The target is a thioredoxin-dependent peroxiredoxin from Alphaproteobacteria, an enzyme that reduces peroxides. The binder is a nanobody, numbered sequentially along its chain rather than by an antibody scheme.

Target sequence: MMNEISLNDRLPSFSLEATILNTCSDKDMLGHWVVLFIYPKDNTTGCTRETKEFNERYSEFKSLGVKVFGLSKDTLASHISFSRKLDLHFSLISDPQTQLIRKLNAWKEKSMYGKKYMGAERSTFLIDKNLIVKNIWRKVKVGGHVDQIFDKCKELIL

Starting nanobody: QVQLVESGGGLVQAGGSLRLSCAASGYTYSDFIMGWFRQAPGKEREGVAAMYMGDGSTLYADSVKGRFTISRDKGKNTVYLQMDSLKPEDTATYYCAADDGYGDESDFEHWGQGTQVTVSS

This is the structural model for those sequences.
């Protein structure tokens, strides 16, 4: 059984398709504070709300020197459509094979009405300029979350 | 802000039928899950039936398969639970719930007030 990624671990290497950047890798994050939020699926109510809230505060994150990235198993085509609909100023990373989602221990067994299935657990990672994980939020509820992330960024960066 | 209102509960004899309804308001997107949970006195709340509102696909607990049917009015955020061949063990408070549909059933975000269903022997 592999150990779960924890505080002060290095962000795993990856190379995946993404909006805006076309290809996103851990090299695009090196040298920057990063918020990486994992969400289950494009165009759902909760995922749309979370993504819009990050976008609405994006200029404030940018002023702290923080880059924001979204991550889900949706295709790049889905992400492009979702990004265009919401006029997103940050990249959405496409992980259809759950490569990065699994490395971040966010690919979880879920239960709905006695039916078990695998899906992405809503999570957020705060990563420093050296690709070191400084905070992890798991089982995220959307209400108030983006404000919580921004406050933590201020605490650690300022 | 999402609000859910249940109706249709009541007292019914074993073997009978009852239809619950739940009207949702406050949704701006179509891809969410609506469903029914129930809780009998002294027992944990359990999922009964649900529908993904994006494509109409359904889920049922094994204890109600073949007896209960979830349906909806297209163009409205209203779901129905048709309960047939009711048994005394179906007696519970039935709650409508809604969520973004991709979490665990224990994590549903929005809940109605509940409606009582009592099945007499």
């Amino acid at each position: 059984m592999m150990n779960e990624i924890s505080l002060n671990d290095r962000l795993p290497s990856f190379s995946l398709e993404a909006t805006i950047l076309n290809t996103c890798s851990d090299k695009d994050m090196l040298g920057h504070w990063v918020v990486l939020f994992i969400y289950p699926k494009d165009n759902t109510t909760g995922c749309t709300r979370e993504t819009k809230e990050f976008n609405e505060r994006y200029s404030e994150f940018k002023s702290l020197g923080v880059k924001v990235f979204g991550l889900s198993k949706d295709t790049l085509a889905s992400h492009i459509s979702f990004s265009r609909k919401l006029d997103l100023h940050f990249s959405l990373i496409s992980d259809p094979q759950t490569q990065l989602i699994r490395k971040l221990n966010a690919w979880k067994e879920k239960s709905m009405y006695g039916k078990k299935y695998m899906g992405a657990e809503r999570s957020t990672f705060l990563i420093d300029k050296n690709l070191i994980v400084k905070n992890i939020w798991r089982k995220v509820k959307v209400g108030g979350h983006v404000d919580q992330i921004f406050d933590k960024c201020k605490e650690l960066i300022l | 802000q999402v609000q859910l209102v249940e109706s249709g509960g009541g007292l019914v004899q074993a073997g009978g039928s009852l239809r619950l309804s739940c009207a949702a308001s406050g949704y701006t997107y179509s891809d969410f899950i609506m469903g029914w949970f129930r809780q009998a006195p002294g027992k944990e709340r359990e999922g009964v039936a649900a529908m993904y509102m994006g494509d109409g696909s359904t889920l049922y607990a094994d204890s109600v398969k073949g007896r209960f049917t979830i349906s909806r009015d297209k163009g409205k955020n209203t779901v129905y639970l048709q309960m047939d061949s009711l048994k005394p063990e179906d007696t519970a408070t039935y709650y409508c719930a809604a969520d973004d549909g991709y979490g665990d059933e224990s994590d549903f975000e929005h809940w109605g007030q509940g409606t009582q269903v009592t099945v007499s022997s």

The site has two main parts. One is a loop running into a helix, from target P40 to K52. The other is a pair of strands joined by a turn, from K110 to Y117, with R122 and K141 also within reach. Every structure and binding outcome here is computed, not measured. Each round swaps binder residues in the template, the best design so far, and compares the result with it.

Round 1 tries D104->V in CDR3, which is predicted to bind more weakly than the template. D104 hydrogen-bonds to the backbone of target S111, something a valine side chain cannot do. That loss may matter, but the variant has no reliable pose to inspect.

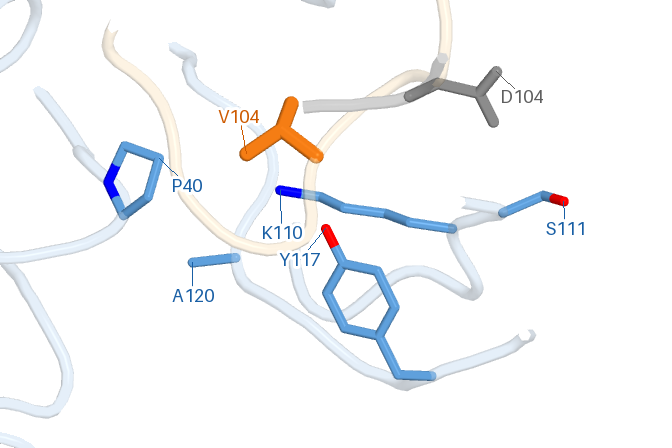
D104->V overlaid on the earlier pose near target K110, S111 and Y117, with the old side chain gray, the new one orange and target residues blue. Each close-up shows one of several predicted models, with close polar atoms joined by dashes; a bond that most other predictions lack is treated as absent in the text.

In round 2, Y29->Q in CDR1 is detrimental to predicted binding. The tyrosine rests against target T45 and T48. The variant cannot be placed with confidence, though a flexible glutamine plausibly covers these threonines less well than a ring.

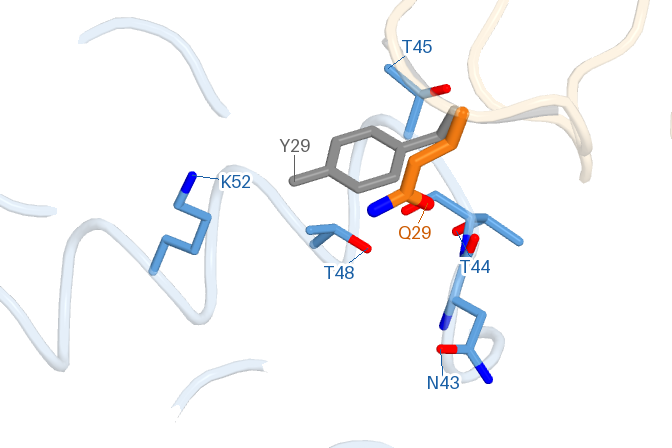
Y29->Q overlaid on the earlier pose near target T45, T48 and K52.

Round 3 pairs D31->S in CDR1 with E105->Y in CDR3, and modelled binding is reduced. D31 lies against target T44, while E105 packs on S111 and M112 and hydrogen-bonds to the backbones of S111 and Y113. With both changed and no trustworthy pose, neither swap can be singled out.

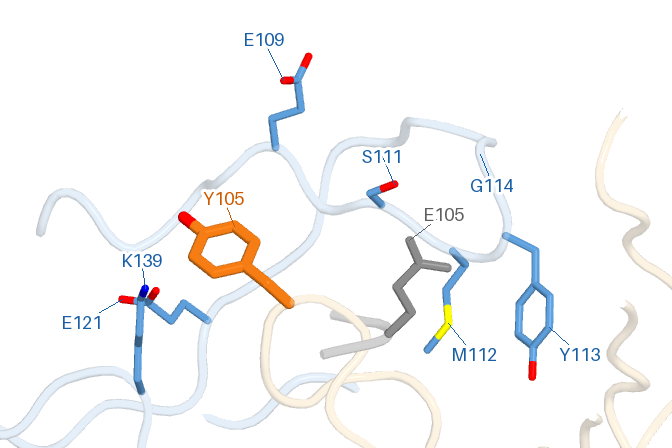
E105->Y overlaid on the earlier pose near target S111, M112 and Y113.

Round 4 combines S30->G in CDR1 with E105->D, and predicted binding is stronger. The shorter D105 keeps the hydrogen bonds to the target backbone and now packs on M112 and Y113. S30 has no stable contact, whereas G30 grazes target N43 and T45. Binder D31 gains a backbone bond to N43 and Y102 one to Y117, although Y29 stops packing on T45. Glycine's flexibility or aspartate's fit could be responsible, and both enter the template.

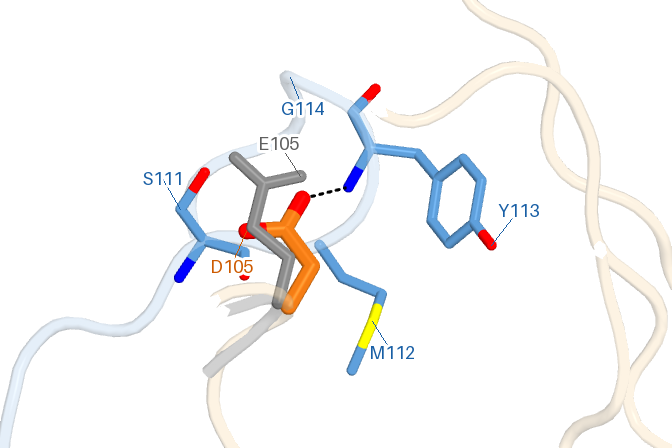
E105->D beside target S111, M112 and Y113.

In round 5, Y102->N in CDR3 is beneficial for predicted binding. The tyrosine packs on target P40, K41 and T44. Asparagine gives up that packing and the bond to Y117, keeps the backbone bond to K110 and adds a hydrogen bond to R122.

Its neighbors adjust too. Binder D100 trades its salt bridge with R122 and its packing on G46 for backbone bonds to T45 and G46. D107 gains a salt bridge to K141, and D104 loses its bond to S111. A small polar residue seems to let CDR3 settle better, and N102 is carried forward.

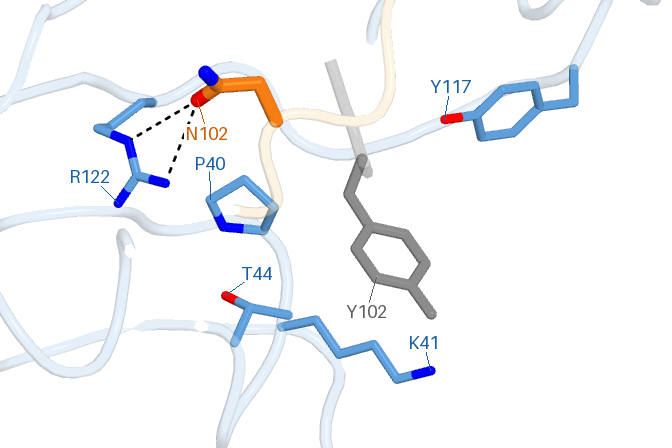
Y102->N among target P40, T44, Y117 and R122.

Round 6 makes Y27->N and F32->S in CDR1, and expected binding is greatly reduced. Y27 packs on target T45, and F32 brushes it. Removing both rings may strip away that cover or unsettle the loop, but no dependable pose emerges to tell us.

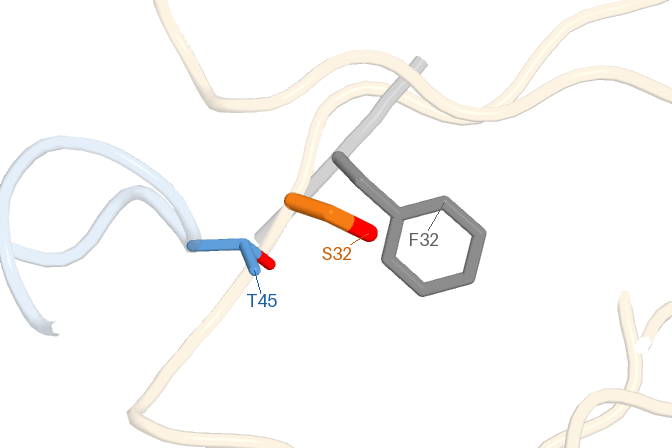
F32->S beside target T45.

Round 7, Y27->H with D31->Y, is predicted to be far weaker than the template. Y27 is replaced by a smaller ring, and a bulky one arrives where D31 makes backbone bonds to target N43 and T45. Crowding is conceivable, but the pose is uncertain and either swap could be responsible.

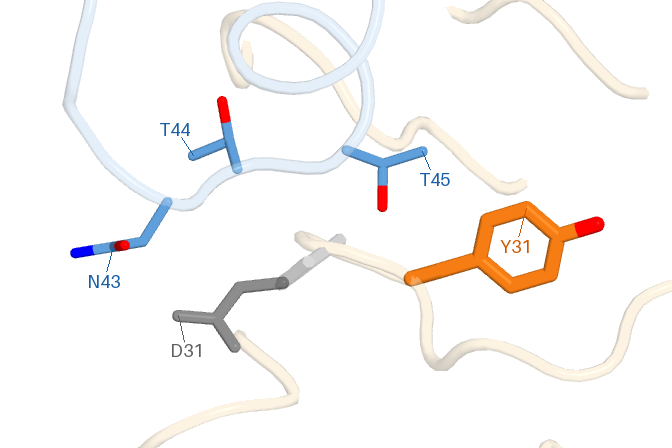
D31->Y overlaid on the earlier pose near target N43, T44 and T45.

In round 8, Y27->H together with A50->Y in CDR2 is highly detrimental to predicted binding. A50 sits against target Y113, where a tyrosine may not fit. Again there is no reliable pose, and since Y27->H is never tested alone, its share is unknown.

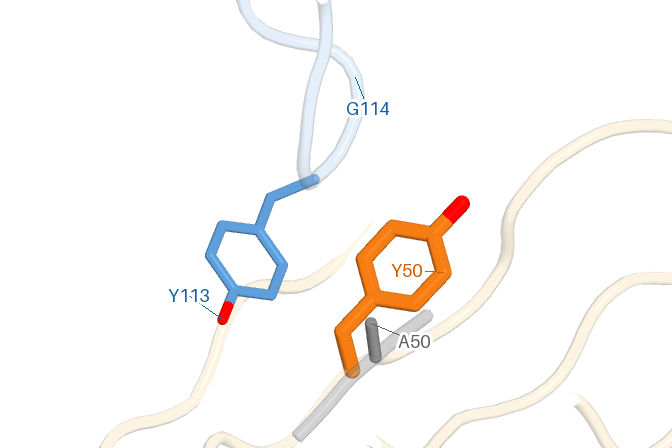
A50->Y beside target Y113 and G114.

Round 9 tries D104->H, and modelled binding is essentially unchanged. Like the aspartate, histidine packs on target K110. It adds packing on S111 and a hydrogen bond to that residue's backbone, while binder D107 loses its salt bridge to K141. The template keeps D104, but the charge seems dispensable here. Given the valine result, hydrogen-bonding ability may count for more.

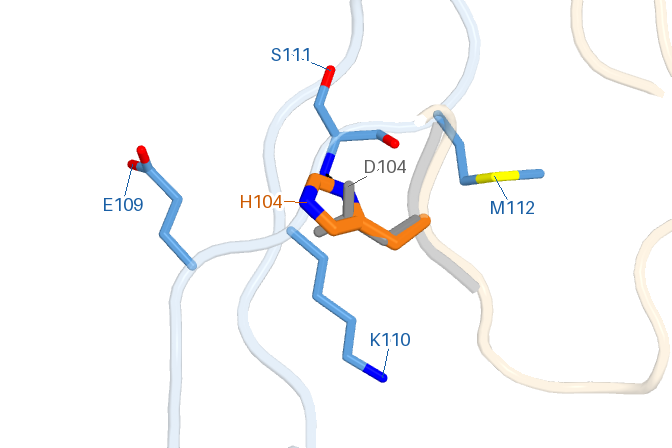
D104->H beside target K110 and S111.

Round 10 makes F32->L, and predicted binding is weaker than the template's. Leucine packs on target T45, which the phenylalanine only skims, and binder A49 and D104 gain hydrogen bonds to Y113 and S111. These contacts do not explain the decline. Perhaps the ring helps to shape CDR1.

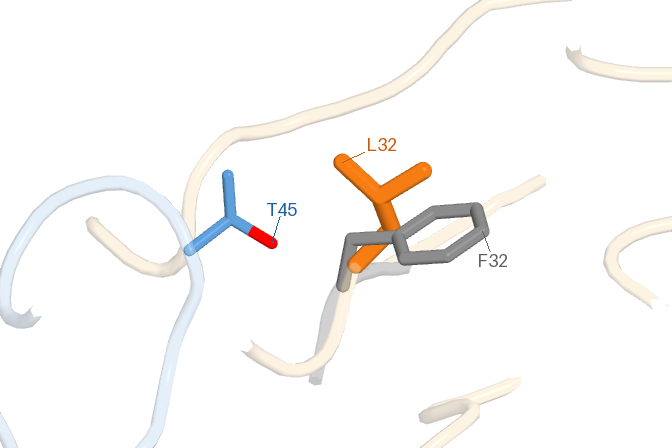
F32->L beside target T45.

In round 11, L59->A in CDR2 is strongly detrimental to expected binding. Leucine spans target M112 and Y113, but alanine reaches only Y113. Binder I33 also loses M112, and W36 and F108 lose their contacts with Y113, although D105 gains a bond to S111. This single swap suggests that leucine's bulk holds together a hydrophobic cradle around the target's turn.

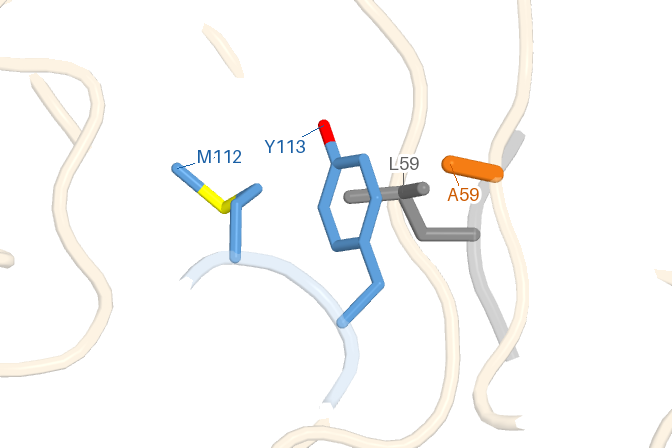
L59->A beside target M112 and Y113.

Round 12 tries Y29->H, and predicted binding stays about the same. Tyrosine packs on target T48 and bonds through its backbone to T45, whereas histidine only grazes T45, T48 and K52. A salt bridge from binder D62 to K115 also disappears. Since glutamine fares worse, a flat ring may be what suits this position. Y29 stays.

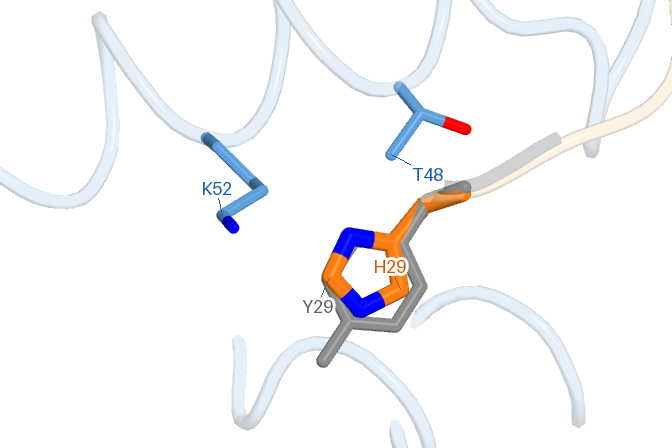
Y29->H beside target T48 and K52.

Round 13 joins Y52->M in CDR2 with D104->E, and is computed to bind far more weakly than the template. Methionine loses the tyrosine's light touch on target M112. Glutamate still packs on K110 and adds a bond to the S111 backbone, and binder A49 gains one to Y113. Such modest changes leave the large drop unexplained.

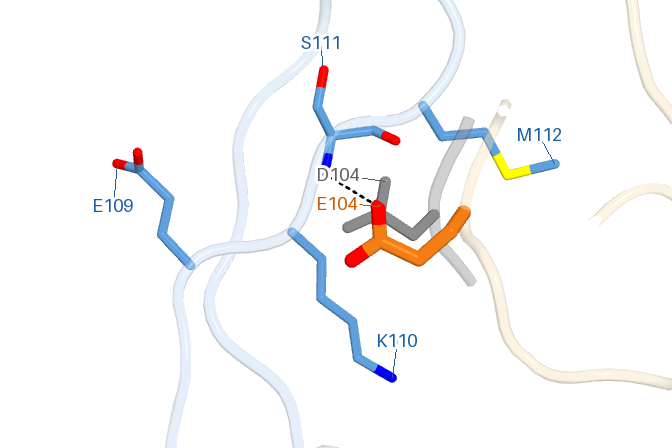
D104->E beside target K110 and S111.

In round 14, G30->D with N102->Y is very detrimental to predicted binding. D30 loses glycine's light contacts with target N43, T44 and T45. The restored tyrosine regains T44 and Y117 but drops the bond to R122. Although binder D104 gains a bond to S111, D31 loses its backbone-to-backbone bonds with N43 and T45, and D100 its own with T45. This agrees with round 5, though D30 may contribute.

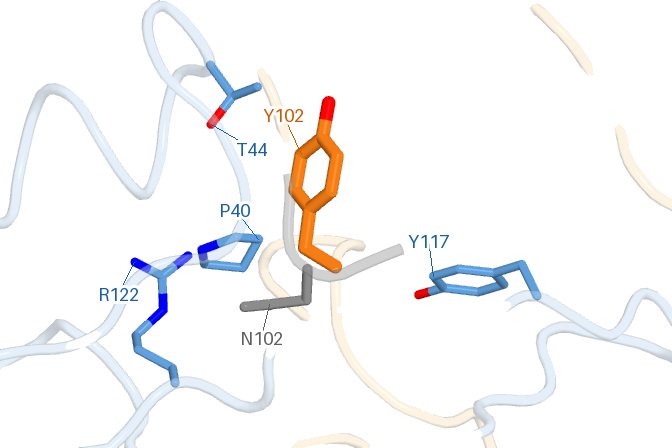
N102->Y among target P40, T44, Y117 and R122.

Round 15 makes G30->H and D107->S, and modelled binding is reduced. Neither new residue holds a lasting contact, so the salt bridge from D107 to target K141 is gone. Binder D31 packs on N43 and T44 but loses its backbone bond to N43, and A49 gains a bond to Y113. The N43 bond also vanishes in round 14, hinting that glycine helps position D31, though neither round isolates it.

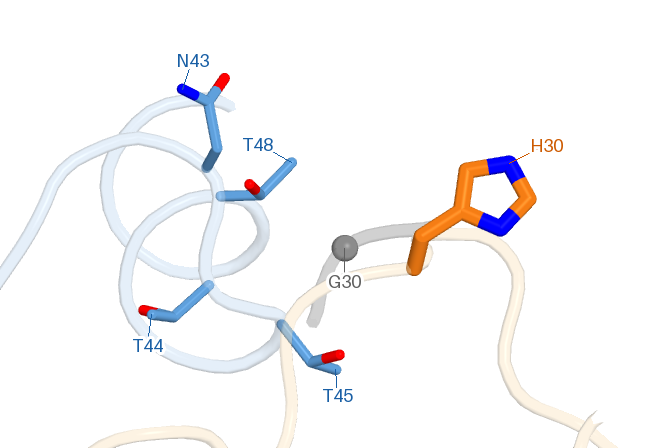
G30->H near target N43, T44 and T45.

Round 16 tries I33->L in CDR1, and predicted binding is stronger than the template's. Both side chains pack on target M112, but with leucine, binder D104 and D105 gain hydrogen bonds to S111. Moving the side chain's branch point may let the target strand sit better against CDR3. The swap is kept.

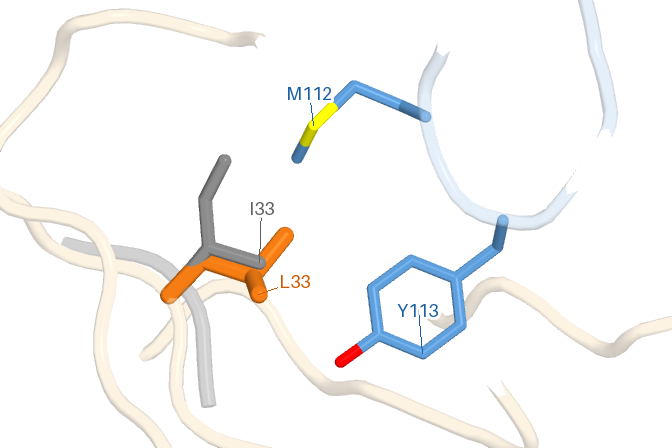
I33->L beside target M112 and Y113.

The best design overall carries S30->G, I33->L, Y102->N and E105->D. It is predicted to bind far better than the starting nanobody, and its interface is modelled with confidence.

Final sequence: QVQLVESGGGLVQAGGSLRLSCAASGYTYGDFLMGWFRQAPGKEREGVAAMYMGDGSTLYADSVKGRFTISRDKGKNTVYLQMDSLKPEDTATYYCAADDGNGDDSDFEHWGQGTQVTVSS

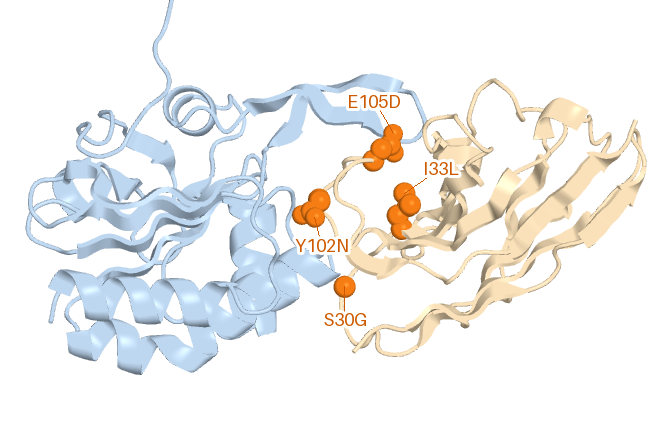
The whole final complex, with the target pale blue, the binder pale orange and the side chains that differ from the start as orange spheres.

The predictions favor a binder that cradles target M112 and Y113 in hydrophobic side chains. Leucines at binder positions 33 and 59 have the most direct support, with F37, A50 and F108 completing the surface. Along target K110 to Y113, they favor polar CDR3 residues that can hydrogen-bond to the backbone: aspartate or histidine at 104, and aspartate at 105 in the best design. A small asparagine at 102 reaches target R122, and an acidic residue at 107 pairs with K141.

Around target N43 to T48, the preferred arrangement has backbone bonds from binder D31 and D100, probably helped by glycine at 30. It keeps phenylalanine at 32, tyrosine or histidine at 29, and tyrosine at 27.

The clearest things to avoid are alanine at 59, valine at 104, glutamine at 29, leucine at 32 and tyrosine at 102. Replacing Y27 or Y52, or adding bulk at 30, 31, 50 or 105, is also disfavored, but that evidence comes only from paired swaps.